# Side-chain changes in a minibinder against an Lcl C-terminal domain-containing protein

The target is an Lcl C-terminal domain-containing protein from Nitrospinota, possibly a single domain of it: MPQTQEDTAQGQRPESERFRENGNGVITDLSLKRVWMKKDTYQLTGKWMNLVQLRDYINQVNQEGFAGYANWRLPTPAEIKSLYVKNQTNKDMEGKPVPMYHIFEPGFGFLAWTSEIRNKVQAMRFGFRKGVMTYDDIYRTSRGATRLVRDMEKAELG

The starting design is a helical minibinder of 84 residues: SPTIGRIEALLGTEEARHPAVALIRETLRERLKLEDDDPIPPELEAAIQKLTTPEQIAAFLEQFTDDELREILPSLRAFVEANQ

Predicted structure:
Amino acid sequence: MPQTQEDTAQGQRPESERFRENGNGVITDLSLKRVWMKKDTYQLTGKWMNLVQLRDYINQVNQEGFAGYANWRLPTPAEIKSLYVKNQTNKDMEGKPVPMYHIFEPGFGFLAWTSEIRNKVQAMRFGFRKGVMTYDDIYRTSRGATRLVRDMEKAELG
Amino acid sequence: SPTIGRIEALLGTEEARHPAVALIRETLRERLKLEDDDPIPPELEAAIQKLTTPEQIAAFLEQFTDDELREILPSLRAFVEANQ
Repeated sequence: MPQTQEDTAQGQRPESERFRENGNGVITDLSLKRVWMKKDTYQLTGKWMNLVQLRDYINQVNQEGFAGYANWRLPTPAEIKSLYVKNQTNKDMEGKPVPMYHIFEPGFGFLAWTSEIRNKVQAMRFGFRKGVMTYDDIYRTSRGATRLVRDMEKAELG
Repeated sequence: SPTIGRIEALLGTEEARHPAVALIRETLRERLKLEDDDPIPPELEAAIQKLTTPEQIAAFLEQFTDDELREILPSLRAFVEANQ
């Protein structure tokens, strides 16, 4: 069977090809057509949150209109994992080096809640230290954070 | 232990059983000295996943110390009160 010779480095794109920093606490993701917050929820609040608390926080963020937008949400597993890149080094909240794009504010939580739920009561988290996904109880507060993301609106897509 | 009986009394609804199981997992992580990004060992996770009734949960709690149970009870009580 023929083997493709595709460049498998697609998932580790240079930061300058994928991101634009807008200066208002958000980062435009040109590859995914998304907008990320520059700081994660731990950096923004100083608190670890379980998923129930995080849903309430996201509602508050949207009511207040962070950076002028009201469509902030949890990332999907694929979205948050796409920030994990072996050719860059960032630092988590303990100063530990992790594979993560440098454009994001260092000091983030190393465990990130995602939007994938199973059995109503477990959600998938992505870990930046090990690069793996695990399900956790939605009530688990320990090291609970995420990086909020939103879909670009039609006008932004040009 | 009378603390187990108090915990069991809170488990009348399925919604209360989910946070009780989550508190059991947290207690076991502490006992096993697991890092925050470590999973529960698979054989133990399999046993936990069988806990669906108040009686099964209470029986599982018999292996816990009084200190561990005193940590679980107030957290479970607070959850039940917040969702009533």

The site is built from strands and loops and is rich in charge. The binder's second helix lies across target Val121, Asp136, Asp137, Tyr139 and Arg140. The acidic loop that follows, binder Asp36 to Asp38, reaches a patch where target Phe110 and Leu111 sit among Lys130, Arg140 and Arg143. All structures and binding effects here are computed predictions, not experimental measurements.

Step 1. Binder Pro19 goes to Tyr and Ser75 to Gly. The proline, in helix 2, rests against target Tyr139, while the serine, in helix 5, has no stable contact with the target. The predicted affinity of this variant, set against the starting design, comes out far ahead, and it becomes the running best. Tyr19 still meets target Tyr139, and Gly75 stays out of contact. An aromatic ring may cover the target tyrosine better, and removing a proline may steady the helix, but this step cannot divide the credit between the two changes.

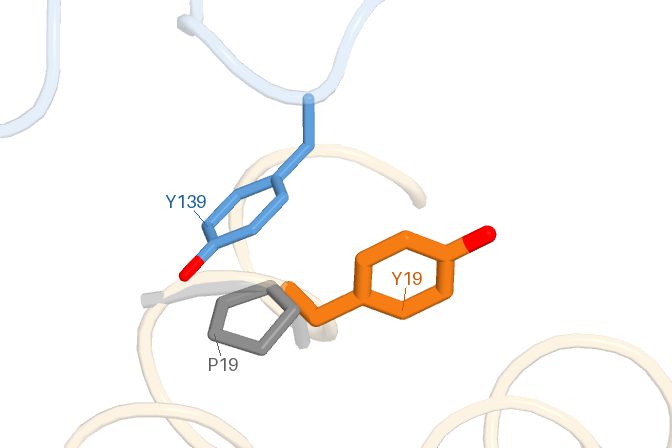
Binder Pro19 to Tyr beside target Tyr139, with the old side chain gray, the new one orange and the target blue. Only one of the repeated predictions is pictured each time, with dashes for its possible hydrogen bonds; the text follows the consensus of the predictions, so the two can differ.

Step 2. Binder Arg29, in helix 2, goes to Met. The arginine forms a salt bridge with target Asp136 and lies against target Arg140, despite their like charges. With this change applied, binding is predicted to go down sharply. Met29 still touches Arg140 but cannot pair with Asp136, and the salt bridges from binder Glu26 to target Arg140 and binder Asp36 to target Arg143 also go. This charge network seems worth more than any relief from repulsion.

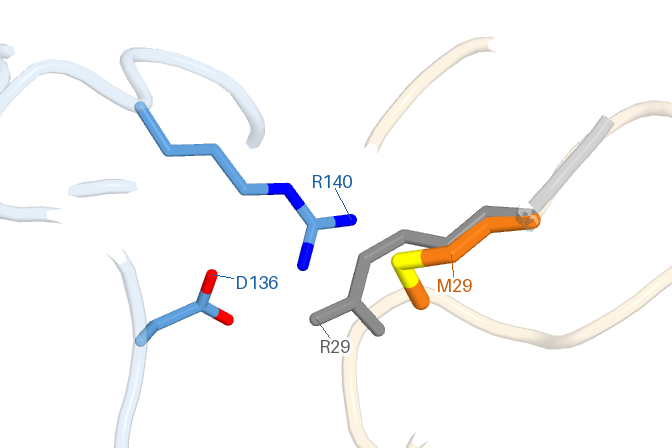
Binder Arg29 to Met, with target Asp136 and Arg140.

Step 3. Binder Thr27 goes to Ile and Gln49 to Asp. Thr27, in helix 2, has no lasting target contact, while Gln49, in helix 3, hydrogen-bonds to target Gln122. When the pair is introduced into the running best, predicted binding declines. Neither new residue engages the target, and binder Pro39 loses touch with target Thr134. Aspartate may be too short to reach across, though the isoleucine could also be responsible.

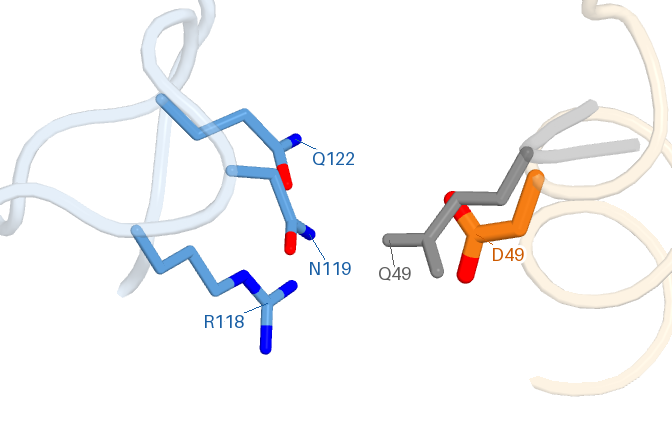
Binder Gln49 to Asp, with target Arg118, Asn119 and Gln122.

Step 4. Binder Arg29, which pairs with target Asp136 and leans on target Arg140, goes to Trp. Modelled binding deteriorates greatly versus the running best. The indole lies against Arg140, but the bridge to Asp136 is gone and binder Glu26 no longer nestles against Arg140. As with methionine, hydrophobic contact apparently cannot replace the positive charge.

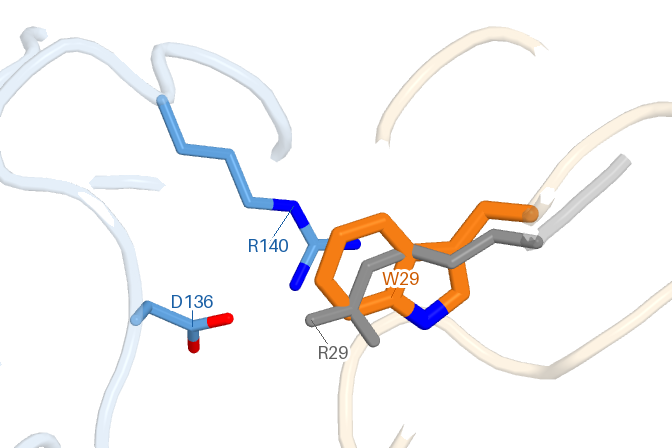
Binder Arg29 to Trp, with target Asp136 and Arg140.

Step 5. Binder Asp36, in the loop, goes to Gly. The aspartate makes salt bridges with target Arg140 and Arg143, hydrogen-bonds to Ser142 and touches Phe110, and it also has a backbone hydrogen bond to Arg140. The computed affinity of the glycine variant comes out far behind the running best. Of these contacts only the backbone bond survives, and binder Asp37 comes away from target Phe110. Losing the carboxylate is the likely cost, perhaps compounded by a more flexible loop.

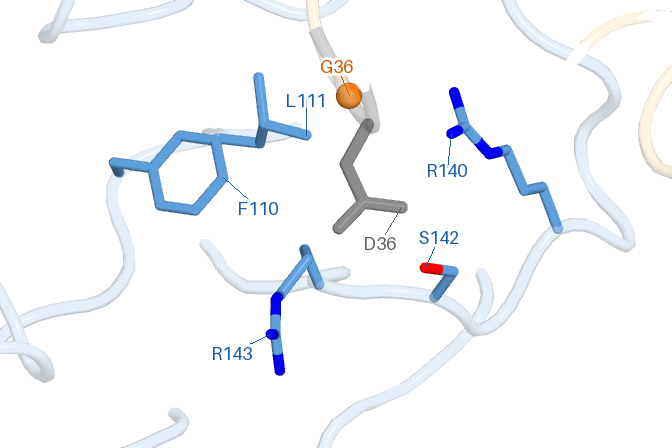
Binder Asp36 to Gly, with target Phe110, Leu111, Arg140, Ser142 and Arg143.

Step 6. The same binder Asp36, held by target Arg140, Ser142 and Arg143, goes to Leu. If this change is applied, binding is expected to fall steeply. Leu36 touches target Phe110 and makes a backbone hydrogen bond to target Arg125, but the aspartate's polar contacts are lost. A new salt bridge from binder Glu45 to target Arg118 does not compensate. Leucine is branched much like aspartate, so the position probably needs the charge as well as the shape.

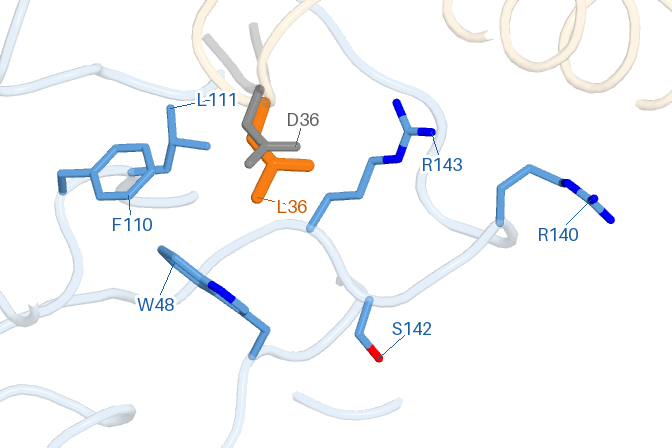
Binder Asp36 to Leu, with target Trp48, Phe110, Leu111, Arg140, Ser142 and Arg143.

Step 7. Binder Ala22, in helix 2, goes to Phe. In the running best its methyl group touches only target Asp137. When the phenylalanine is introduced, predicted binding improves greatly, and this variant becomes the running best. The ring spans target Asp137, Tyr139 and Arg140, and salt bridges appear from binder Glu14 to target Lys120 and binder Glu45 to target Arg118. It probably fills space that alanine left open, offering a flat face that suits both tyrosine and arginine.

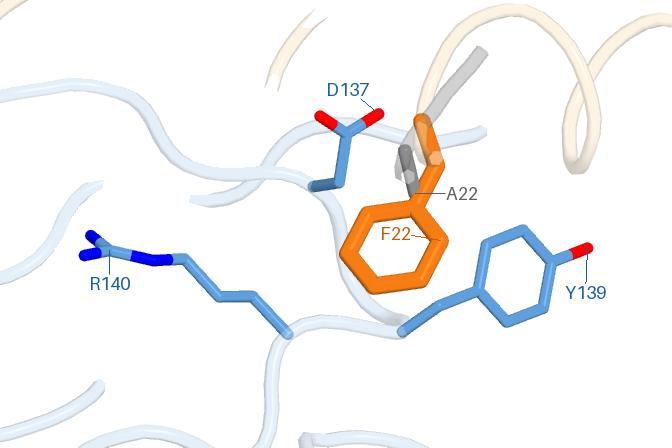
Binder Ala22 to Phe, with target Asp137, Tyr139 and Arg140.

Step 8. Binder Gln49, which now only grazes target Arg118, Asn119 and Gln122, goes to Glu. Modelled binding holds about steady versus the running best, and the change is not kept. Glu49 forms a salt bridge with Arg118 while binder Glu45 loses its own, so the arginine seems simply to have traded partners.

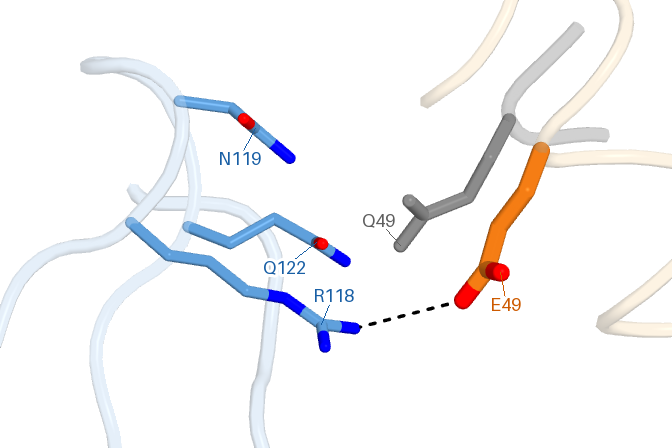
Binder Gln49 to Glu, with target Arg118, Asn119 and Gln122.

Step 9. Binder Asp37 goes to Met. This loop aspartate sits against target Phe110 and Leu111 and forms a salt bridge with target Lys130. Set against the running best, the variant's predicted affinity comes out far behind. Met37 keeps those neighbours and adds target Gly127, but has no charge to offer Lys130. The bridges from binder Asp38 to Lys130 and binder Arg29 to target Asp136 also disappear, suggesting that charge pairing here helps seat the wider interface.

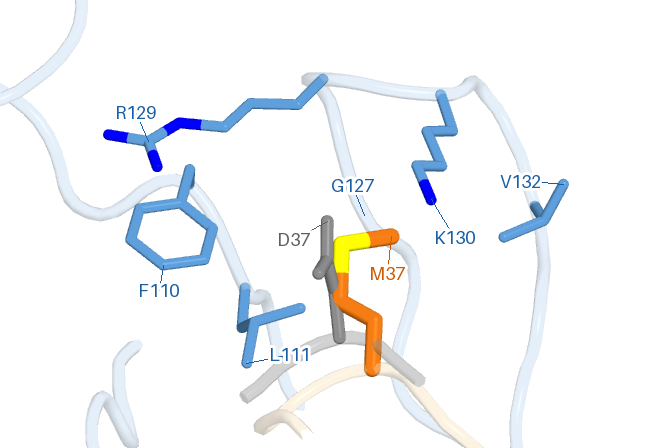
Binder Asp37 to Met, with target Phe110, Leu111, Gly127 and Lys130 among the residues drawn.

Step 10. Binder Glu43, a helix 3 residue with no persistent target contact, goes to Ala. With this change applied, binding is predicted to stay essentially flat, and the running best stands. The alanine does not engage the target either, which presumably explains the indifference.

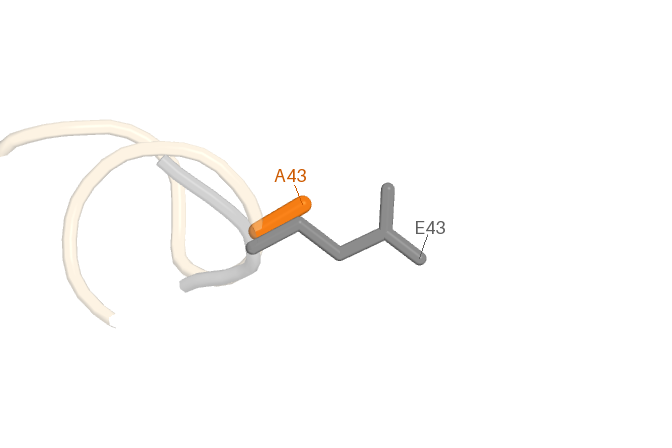
Binder Glu43 to Ala, with no target residue close enough to draw.

Step 11. Binder Phe22 and Asp36 both go to Arg. The ring covers target Asp137, Tyr139 and Arg140, and the aspartate pairs with target Arg140 and Arg143. When both arginines are introduced, predicted binding declines severely. The binder cannot be placed reliably on the target, so there are no new contacts to interpret. Repulsion from the target's arginines is plausible, but neither change is isolated.

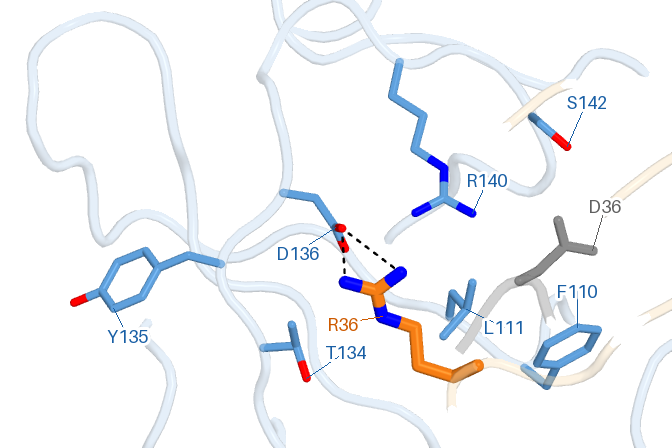
Binder Asp36 to Arg, with target Phe110, Asp136, Arg140 and Ser142 among the residues drawn.

Step 12. Binder Phe22 goes back to Ala, and Glu26 goes to Ser. Both lie against target Arg140, the glutamate through a salt bridge, and the ring also meets target Asp137 and Tyr139. Computed binding deteriorates versus the running best. Ala22 touches Asp137 and Tyr139 but not Arg140, Ser26 makes no stable contact, and binder Arg29 loses its bridge to target Asp136. A looser hold on Arg140 is the likely cause, though the share of each change is unknown.

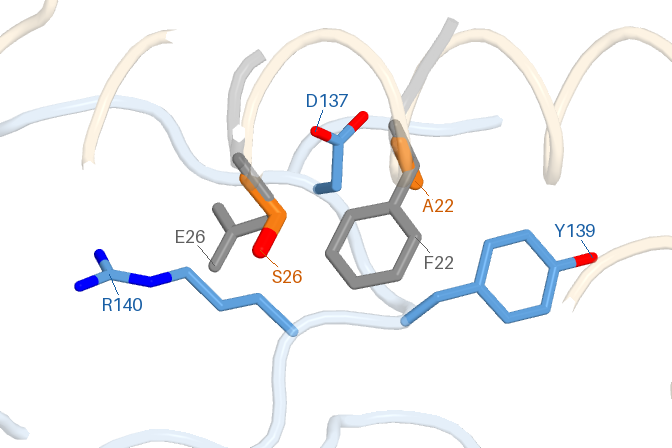
Binder Phe22 to Ala and Glu26 to Ser, with target Asp137, Tyr139 and Arg140.

Step 13. Binder Tyr19 goes to Leu and Gln49 to Tyr. Tyr19 rests on target Tyr139, while Gln49 brushes target Arg118, Asn119 and Gln122. The predicted affinity of this variant comes out far behind the running best. Leu19 still meets Tyr139, and Tyr49 lies against Asn119 and hydrogen-bonds to Gln122. These contacts do not explain the drop, and either change could be behind it.

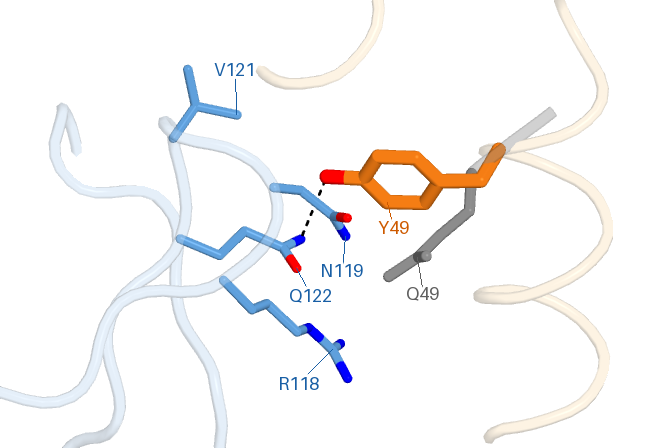
Binder Gln49 to Tyr, with target Arg118, Asn119, Val121 and Gln122.

Step 14. Binder Tyr19, the neighbour of target Tyr139, goes to Val. If this change alone is applied, binding is expected to go down. Val19 keeps the contact, but binder Phe79, in helix 5, loses its own with Tyr139. A large ring at position 19 probably helps enclose the target tyrosine, which also fits the results with proline and leucine.

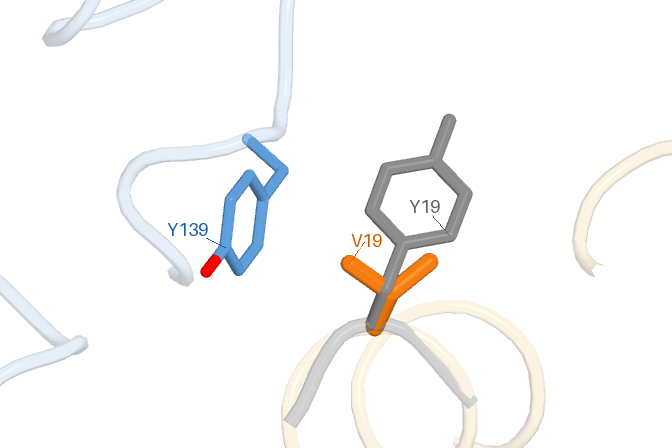
Binder Tyr19 to Val, with target Tyr139.

Step 15. Binder Phe22, lying across target Asp137, Tyr139 and Arg140, goes to Tyr. When the hydroxyl is introduced, predicted binding holds roughly steady, so the phenylalanine stays. Tyr22 keeps the same neighbours and adds a hydrogen bond to the backbone of Tyr139. The ring appears to do the work, and the new bond may only repay the cost of stripping water from the hydroxyl.

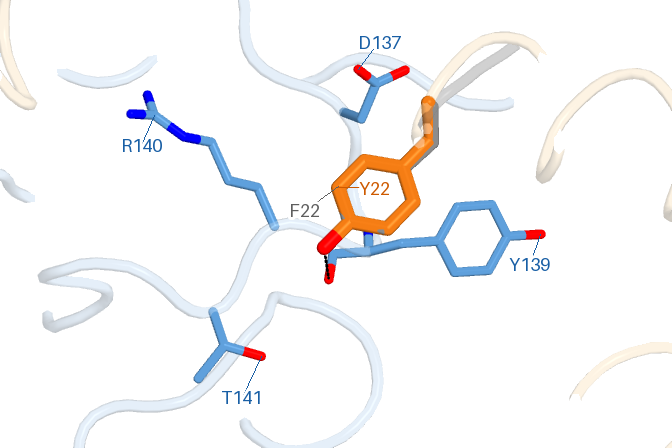
Binder Phe22 to Tyr, with target Asp137, Tyr139, Arg140 and Thr141.

The best design overall comes from step 7 and carries Pro19 to Tyr, Ala22 to Phe and Ser75 to Gly. It is predicted to bind far better than the start, and its interface is modelled with confidence.

Its sequence is: SPTIGRIEALLGTEEARHYAVFLIRETLRERLKLEDDDPIPPELEAAIQKLTTPEQIAAFLEQFTDDELREILPGLRAFVEANQ

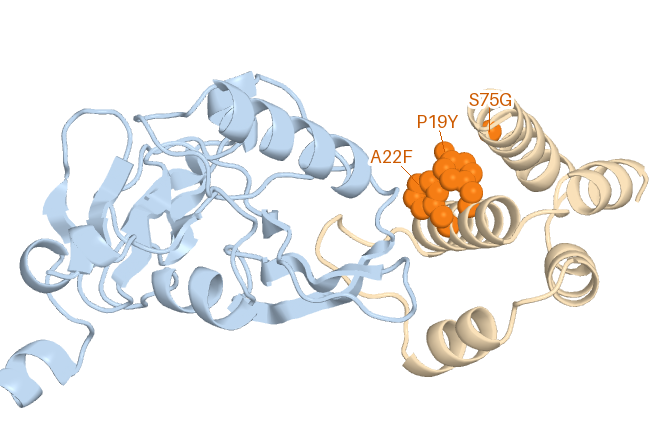
The whole final complex, with the target pale blue, the binder pale orange and the side chains that differ from the start as orange spheres.

Against this target, the predictions favor aromatic packing set among matched charges. On binder helix 2, that means Phe or Tyr at position 22 to span target Asp137, Tyr139 and Arg140, and Tyr rather than a small aliphatic residue at position 19 to meet Tyr139. They also favor Arg at binder position 29, facing target Asp136, and probably Glu at 26, facing target Arg140, though that position changes only as part of a pair. Binder Arg25 pairs with target Asp137 but is never varied.

In the binder's loop, the predictions favor Asp36 for target Arg140, Ser142 and Arg143, and Asp37 for target Lys130. Helix 3 seems to offer less, since neither Ala at 43 nor Glu at 49 makes much predicted difference. The main thing to avoid is trading the charge at binder position 29, 36 or 37 for a nonpolar side chain, even one that still touches the target. Placing arginines at both 22 and 36, beside the target's own, is also strongly disfavored.